# Varying a nanobody against an Rrf2 family regulator

The target is an Rrf2 family transcriptional regulator from Bacillota.

Target sequence: MEITRKTEYAVSALVELAIHPNEHISSKIIASRQEIPTNFLPQIMALLSAEGWVVGVRGPGGGVRLAVEPENITVYDVIELIEGPIAISKCLGTEISCQREGGCPMQPVWLEAQKEFTKVLQRTTIADLVRNTP

Starting nanobody, numbered sequentially rather than by an antibody scheme: QVQLVESGGRLVQTGGSLRLSCAASGDTFIRYRMGWFRQAPGKEREFVAAIGRWRRRTYYADSVAGRFTISRDNAKNTVALQMNSLKPEDTAIYYCAAGLDPLFYGAYDYWGQGTQVTVSS

Predicted starting complex, target first:
């Protein structure tokens, strides 16, 4: 599994919105400030809106703002929204059936390794990233 | 400690629809991913559906995909299961579950008492 640029752009967009929590910011300004290519931003914003993380206002002076507190969105949440579920083994993925009684002997090991791998991502919030911005 | 209370189970006819609800209390709801499981008499408890901490990250057992919809309302601390096109094999006790593990089939630490769903021929 590799974190794509689309995920990085989604995080950057959320950080920009979290810096200005009471403002509606146009998608054009978000893209300019965070150097997000114009071909990525509409699809990213559609996902954020569908998740309920952003809300928009149309027309002149319109834009988007965060609809939830930035401390409630983790980096792990953004990765899963953009990339889908994280799985270090096919046994942990949604495409692999693990309904067998007893399962694979390695599955408990994969579950523990997955948990350790994702710990930092799960505890790091958008609010934390705002605090890290110079 | 989160506490979970299911409601909405009842007798319905084949092809009917039913909406289950689960109310959560006693802890911060947004911390938990939520799931629905079911257990028919003489069978092991099986996964039905899961939803992440937010509304779009959903997962379904193959047997219910396209018929059931899981949703959550973080403002009201509830999770729901809309069940459409019900079949007799959907007859079971349905359990709401909560877990901190990010995997949709990972550990679920808290369970409700269950609500009975019966689908008649």
């Amino acid at each position: 599994m590799e974190i794509t640029r689309k995920t990085e752009y989604a995080v950057s967009a959320l950080v920009e919105l979290a810096i200005h929590p009471n403002e509606h910011i146009s998608s054009k300004i978000i893209a300019s400030r965070q150097e997000i290519p114009t071909n990525f931003l509409p699809q990213i914003m559609a996902l954020l809106s569908a998740e309920g993380w952003v809300v928009g206002v149309r027309g002149p002076g319109g834009g988007v703002r965060l609809a939830v507190e930035p401390e409630n969105i983790t980096v792990y949440d953004v990765i899963e929204l953009i990339e889908g579920p994280i799985a270090i083994s096919k046994c942990l993925g949604t495409e692999i059936s693990c309904q067998r009684e007893g399962g694979c002997p390695m599955q408990p090991v994969w579950l523990e390794a997955q948990k350790e791998f994702t710990k930092v991502l799960q505890r790091t919030t958008i609010a934390d990233l705002v605090r890290n911005t110079p | 400690q989160v506490q979970l209370v299911e409601s909405g189970g009842r007798l319905v006819q084949t092809g009917g629809s039913l909406r289950l609800s689960c109310a959560a209390s006693g802890d911060t709801f947004i911390r938990y991913r939520m799931g629905w499981f079911r257990q028919a008499p003489g069978k092991e408890r099986e996964f039905v559906a899961a939803i992440g901490r937010w509304r779009r990250r959903t997962y379904y057992a193959d047997s219910v995909a396209g018929r059931f919809t899981i949703s959550r309302d973080n403002a009201k601390n509830t999770v729901a299961l809309q069940m459409n096109s019900l079949k007799p094999e959907d007859t079971a006790i349905y359990y709401c579950a909560a877990g901190l593990d990010p995997l949709f089939y990972g550990a679920y630490d808290y369970w409700g008492q269950g609500t009975q769903v019966t689908v008649s021929s």

Nothing here is measured at the bench, as all structures and outcomes are computed predictions.

## CDR3 and the edge of CDR2

What does p.Tyr59Phe + p.Tyr105Leu do to the starting nanobody? It removes a hydroxyl in CDR2 and an aromatic ring in CDR3. The starting design cannot be placed reliably on the target, so what either tyrosine touches is unknown.

Result: The candidate is about level by the score, and the start remains the working design. Its placement is still uncertain, leaving no contacts to interpret.

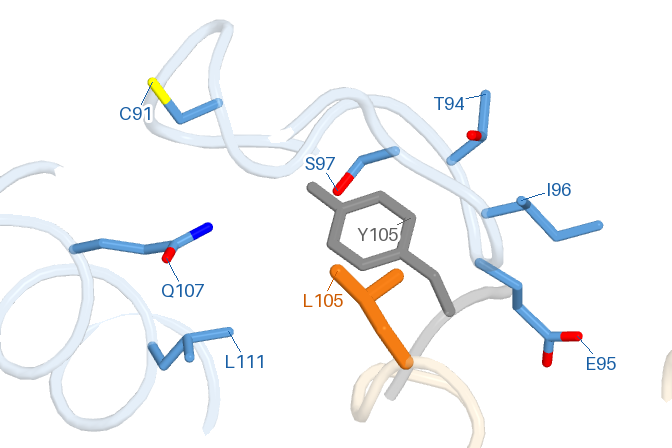
p.Tyr105Leu near target Thr94, Glu95 and Ile96, with the old side chain gray, the new one orange and target residues blue. The close-ups each come from a single predicted structure, whose polar contacts are dashed; a bond that most other predictions lack is treated as absent in the text.

How does p.Leu103Ile + p.Phe104Ser fare? These CDR3 mutations reshape one aliphatic side chain and swap a large ring for a small polar group. Again, the old contacts are unknown.

Result: Superior by the score, this candidate becomes the working design. The nanobody now has a defined placement, although neither new residue touches the target consistently in this prediction. Losing bulk may help the loop settle, but the contacts do not explain the gain, and neither mutation can take sole credit.

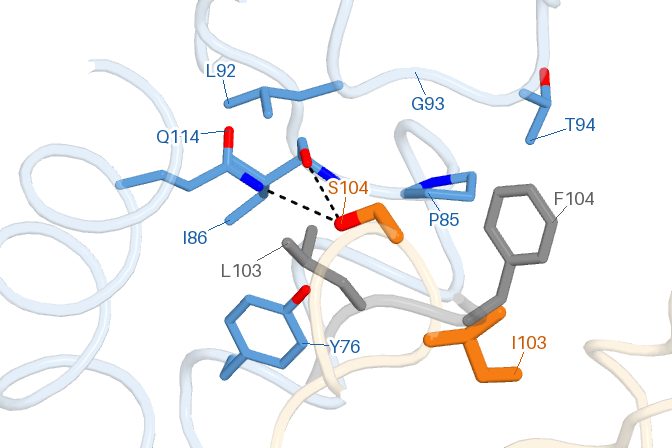
p.Leu103Ile + p.Phe104Ser, with target Tyr76, Ile86, Thr94 and Gln114.

## CDR2 along target Glu51 and Glu80

What happens with two added rings, p.Arg57Tyr + p.Pro102Tyr? In CDR2, Arg57 lies against target Glu80 and Leu81 and hydrogen-bonds to their backbone. In CDR3, Pro102 rests on target Tyr76 and Gln122.

Result: The score hardly moves, so the working design stays. Tyr57 holds on to target Glu80 and reaches Gly84 and Pro85, while Tyr102 meets target Lys115 and Gln122. Binder Arg56 leaves its packing against target Ala50 and Glu51 and bonds to the Leu81 backbone, and binder Tyr59 loses target Pro85. Gains and losses may cancel.

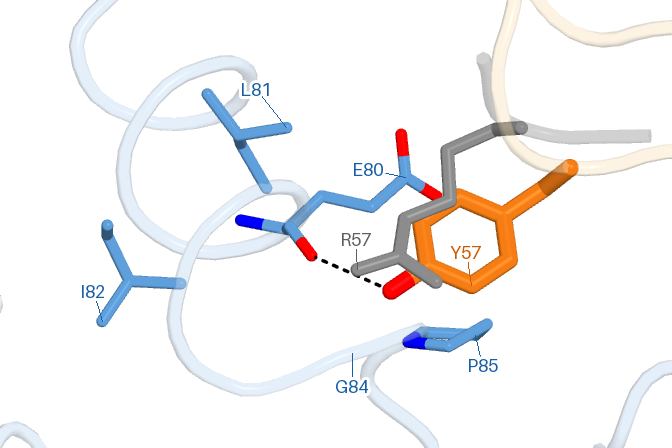
p.Arg57Tyr beside target Glu80, Leu81, Gly84 and Pro85.

What about p.Trp54Glu + p.Arg56Met? Binder Trp54 nestles among target Glu51, Trp53, Val68, Asn72, Ile73 and Asp77, hydrogen-bonding to the last. Binder Arg56 lies against target Ala50 and Glu51, with a backbone hydrogen bond to Glu51.

Result: This pair is far inferior by the score and is set aside. No reliable placement remains. The likely cause is putting an acid in a partly hydrophobic pocket bordered by other acids, though the two mutations are not separated.

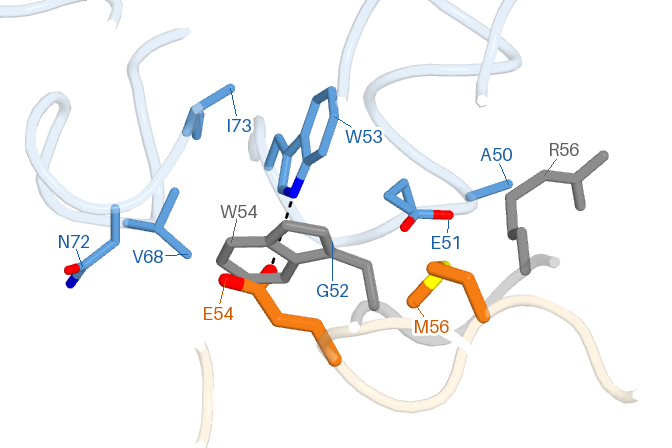
p.Trp54Glu + p.Arg56Met among target Glu51, Trp53, Val68 and Ile73.

How does p.Arg56Leu do alone? It puts a branched, uncharged side chain where the binder's arginine meets target Ala50 and Glu51.

Result: The candidate is superior by the score and is carried forward. Leu56 keeps both contacts and the backbone hydrogen bond, although binder Arg55 loses a bond to the backbone of target Glu51. The site seems to need nonpolar packing more than charge, which leucine supplies with less flexibility.

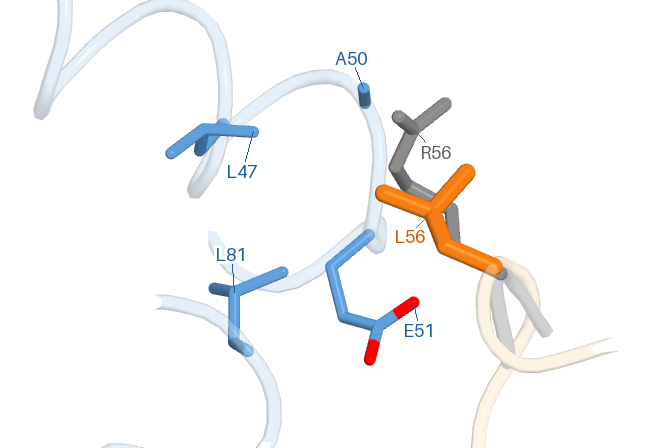
p.Arg56Leu with target Leu47, Ala50, Glu51 and Leu81.

## CDR1 and CDR3 around target Tyr76

What follows from p.Arg33Trp + p.Ile103Ser? Arg33 in CDR1 only grazes target Glu95. In the current working design, binder Ile103 sits against target Tyr76, Gln114 and Lys115.

Result: By the score the pair is inferior, and it is dropped. Trp33 meets target Tyr76 and Glu80, while Ser103 loses Tyr76 and hydrogen-bonds to target Thr118. Binder Tyr59 and Asp101 also gain contacts, with target Glu80 and Lys115 respectively. These additions may not repay the loss of arginine's charge or isoleucine's nonpolar surface.

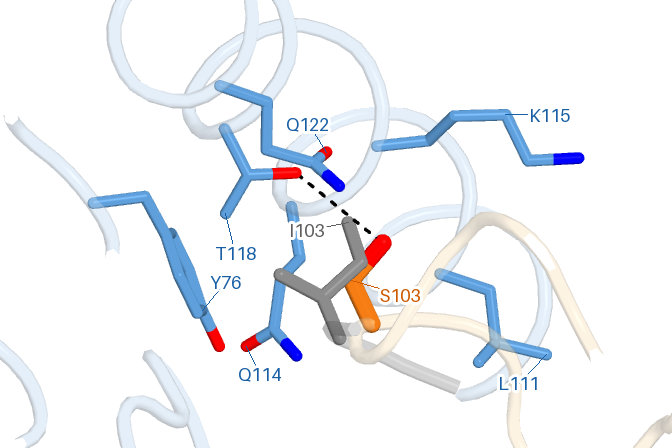
p.Ile103Ser near target Tyr76, Gln114, Lys115 and Thr118.

## The CDR2 arginines and CDR3

Does p.Arg55Gln make a difference? Binder Arg55 touches target Glu51 and Gly52 and uses its backbone to hydrogen-bond to Glu51. Glutamine is polar but neutral.

Result: The two designs are roughly tied by the score, and Arg55 stays. Gln55 gives up the packing but keeps the backbone bond, suggesting that a positive charge is dispensable here.

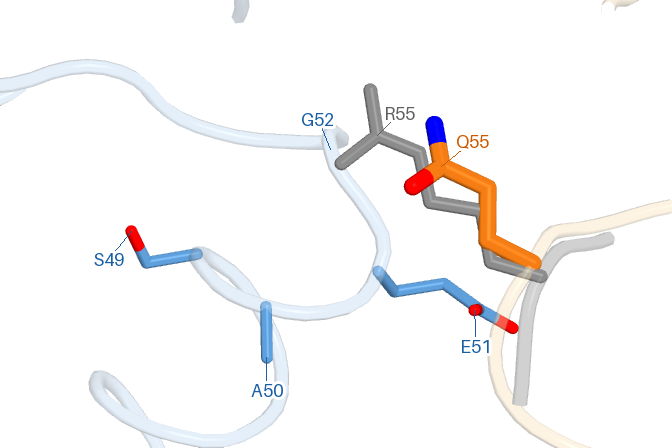
p.Arg55Gln next to target Ser49, Ala50, Glu51 and Gly52.

What does exchanging one positive residue for another, p.Arg53Lys, do? Binder Arg53 forms a salt bridge with target Asp77 and a hydrogen bond to the backbone of target Asn72.

Result: Lysine is far inferior by the score and is not kept. The salt bridge survives, but the Asn72 bond disappears and the nanobody shifts. Arginine's broad guanidinium group can probably span both partners where lysine's single amine cannot.

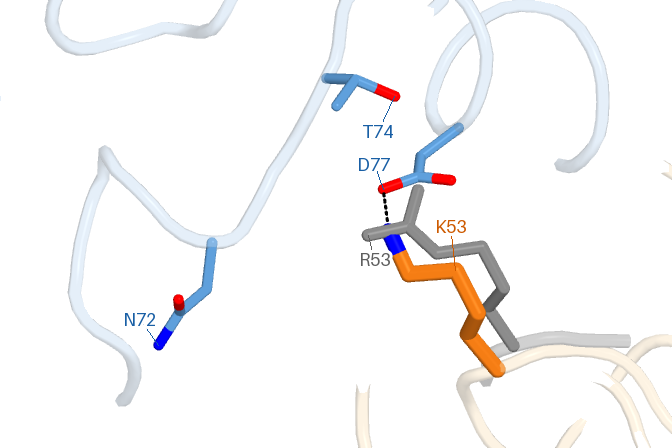
p.Arg53Lys with target Asn72, Thr74 and Asp77.

How do two phenylalanines, p.Arg55Phe + p.Tyr105Phe, compare? Binder Arg55 lies by target Glu51 and Gly52, and binder Tyr105 leans on target Thr94.

Result: The score rates this candidate as far inferior, leaving the working design unchanged. Phe55 retains the backbone bond and the Gly52 contact, while Phe105 moves to target Gln114 and Lys115. A poorly buried ring at 55 or the missing hydroxyl at 105 could be responsible.

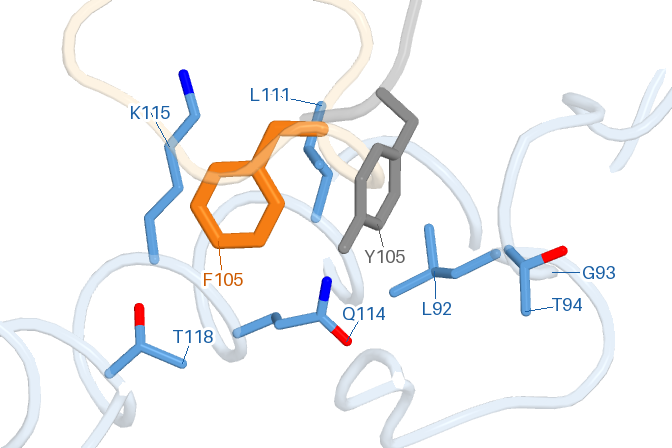
p.Tyr105Phe with target Thr94, Gln114, Lys115 and Thr118.

What if the charge is reversed with p.Arg55Asp? A short acid replaces the binder arginine that touches target Glu51 and Gly52.

Result: Far inferior by the score, the candidate is discarded. It has no dependable placement. Since neutral glutamine is tolerated, repulsion from target Glu51 or a disturbed loop shape is a likelier cause than simply losing the positive charge.

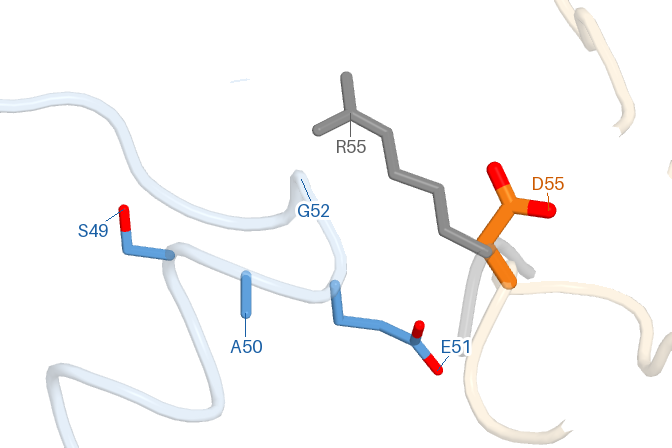
p.Arg55Asp overlaid on the working design's pose, near target Glu51 and Gly52.

And a reversal in the other direction, p.Asp101Lys? Asp101 in CDR3 makes only glancing contact with target Lys115.

Result: This mutation is far inferior by the score, so Asp101 stays. Lys101 just brushes target Gln122, and binder Tyr105 gains a bond to the backbone of target Gln114. The contacts do not explain so large a drop. The aspartate may support the loop or complement nearby positive charge.

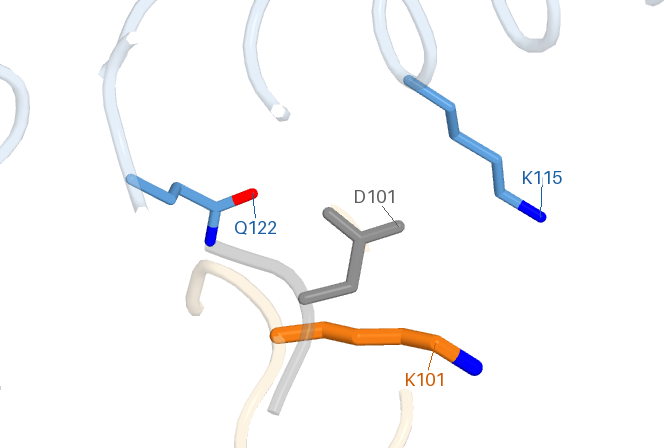
p.Asp101Lys near target Lys115 and Gln122.

What does p.Arg53Tyr bring? It offers a ring and a hydroxyl in place of the binder arginine that links target Asn72 and Asp77.

Result: By the score, tyrosine is far inferior and is passed over. The nanobody's position becomes uncertain, plausibly because a rigid, neutral ring cannot form the salt bridge.

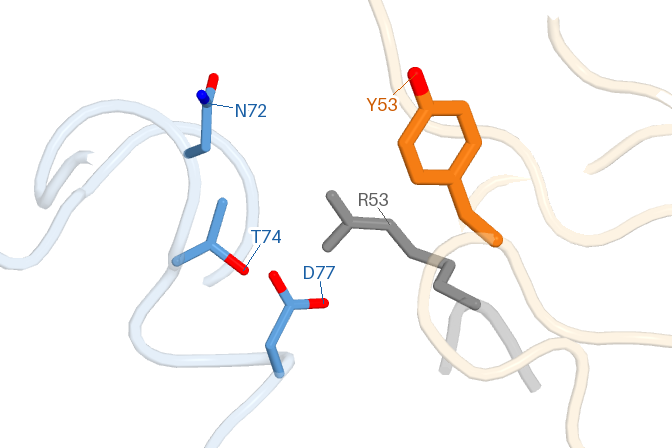
p.Arg53Tyr beside target Asn72, Thr74 and Asp77.

How does the loop respond to p.Arg53Pro? Proline constrains the binder backbone where arginine reaches out to target Asn72 and Asp77.

Result: The candidate proves far inferior by the score, and arginine remains. No trustworthy placement emerges. Proline can supply neither of arginine's interactions and may also distort CDR2.

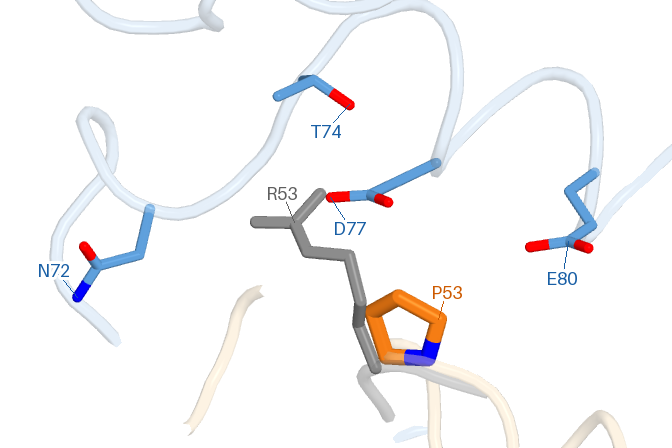
p.Arg53Pro overlaid on the working design's pose, with target Asn72, Asp77 and Glu80.

What is the effect of p.Pro102Ala + p.Tyr105Lys? In CDR3, Pro102 contacts target Tyr76 and Gln122, and Tyr105 contacts target Thr94.

Result: The pair is inferior by the score and goes no further. Ala102 keeps only Tyr76, and Lys105 scarcely reaches target Glu95 and Cys98. Reduced packing or a looser loop may explain this, with each mutation's share unknown.

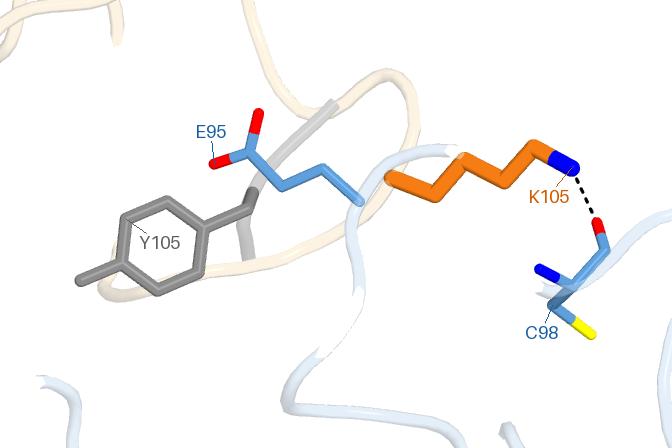
p.Tyr105Lys near target Glu95 and Cys98, with the old binder overlaid on the new pose.

## Facing the target helix from Tyr76 to Leu81

What comes of shortening a side chain with p.Arg57Val? Binder Arg57 lies along target Glu80 and Leu81 and hydrogen-bonds to their backbone.

Result: Valine is superior by the score and joins the working design. It touches only Glu80, without those hydrogen bonds, but binder Leu56 now reaches target Leu81 and binder Tyr105 bonds to the backbone of target Gln114. A compact residue may let the loops seat better, a benefit not seen with bulky tyrosine in the earlier pair.

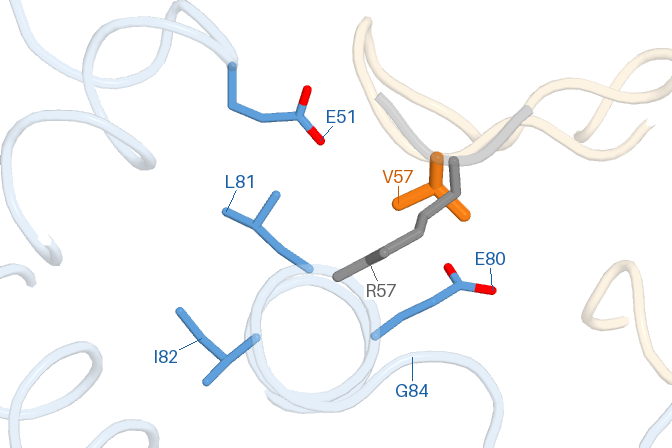
p.Arg57Val with target Glu51, Glu80 and Leu81.

Does p.Arg33Leu change anything? In the new working design, this CDR1 arginine only skims target Tyr76, Asp77 and Gln122.

Result: The candidate comes out inferior by the score and is not adopted. Leu33 has no consistent contact with the target. Arginine may help through longer-range attraction to this acidic surface, which would also fit the earlier candidate carrying Trp33.

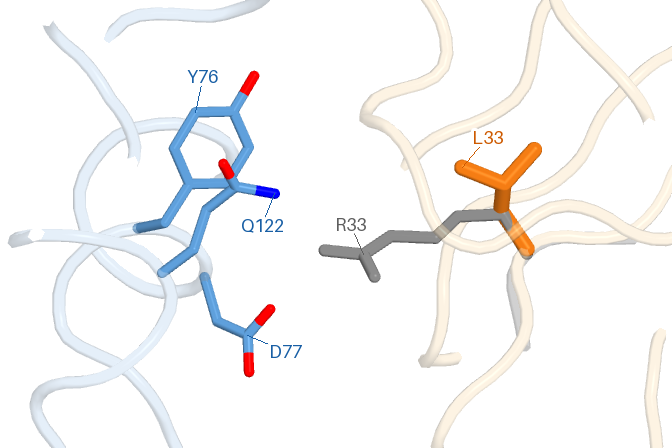
p.Arg33Leu near target Tyr76, Asp77 and Gln122.

What happens with p.Arg53Asp? It shortens and reverses the charge of the binder residue bonded to target Asn72 and Asp77.

Result: Aspartate is far inferior by the score, and the working design stands. The nanobody cannot be positioned with confidence, probably because an acid loses both interactions and repels target Asp77.

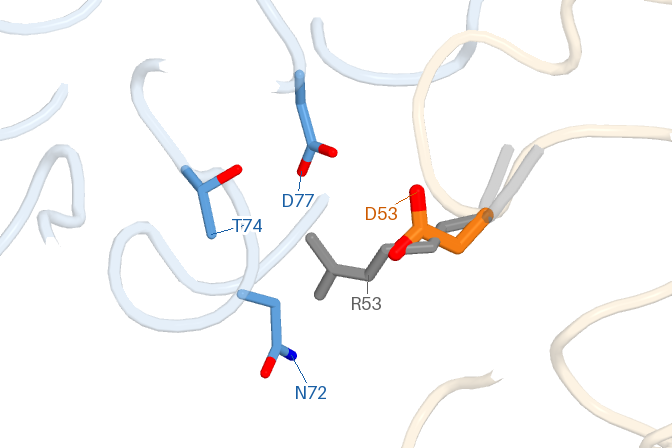
p.Arg53Asp overlaid on the working design's pose, beside target Asn72, Thr74 and Asp77.

## The whole interface

The best design in the series carries p.Arg56Leu + p.Arg57Val + p.Leu103Ile + p.Phe104Ser. It is far superior to the start by the score, and its interface is predicted with moderate confidence.

Final sequence: QVQLVESGGRLVQTGGSLRLSCAASGDTFIRYRMGWFRQAPGKEREFVAAIGRWRLVTYYADSVAGRFTISRDNAKNTVALQMNSLKPEDTAIYYCAAGLDPISYGAYDYWGQGTQVTVSS

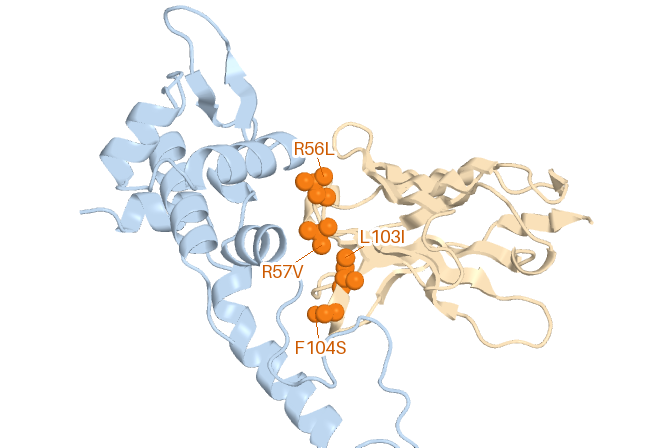
The final complex, with the target pale blue, the binder pale orange and side chains that differ from the start as orange spheres.

The predictions favor an interface carried by CDR2. Binder position 53 calls for arginine, joining target Asp77 to the Asn72 backbone. Binder Trp54 fills the pocket around target Trp53 and Val68, though its importance is inferred from contacts and a paired mutation. Position 55 bonds through its backbone and accepts arginine or glutamine. At 56 and 57, leucine and valine are preferred to arginine, lying against target Ala50, Glu51, Glu80 and Leu81.

Around this core, binder Pro102 meets target Tyr76 and Gln122, and binder Tyr105 hydrogen-bonds to target Thr118 and the backbone of Gln114 and Lys115. Binder Tyr59 rests on target Pro85, and framework Phe47 on target Glu95 and Ile96. In CDR3, Ile103 and Ser104 are favored as a pair.

On the binder, the predictions argue against replacing Arg53, even with lysine, and against an acid at 55 or, probably, 54. They also favor keeping Arg33 and Asp101, which appear to matter for predicted binding despite making little direct contact.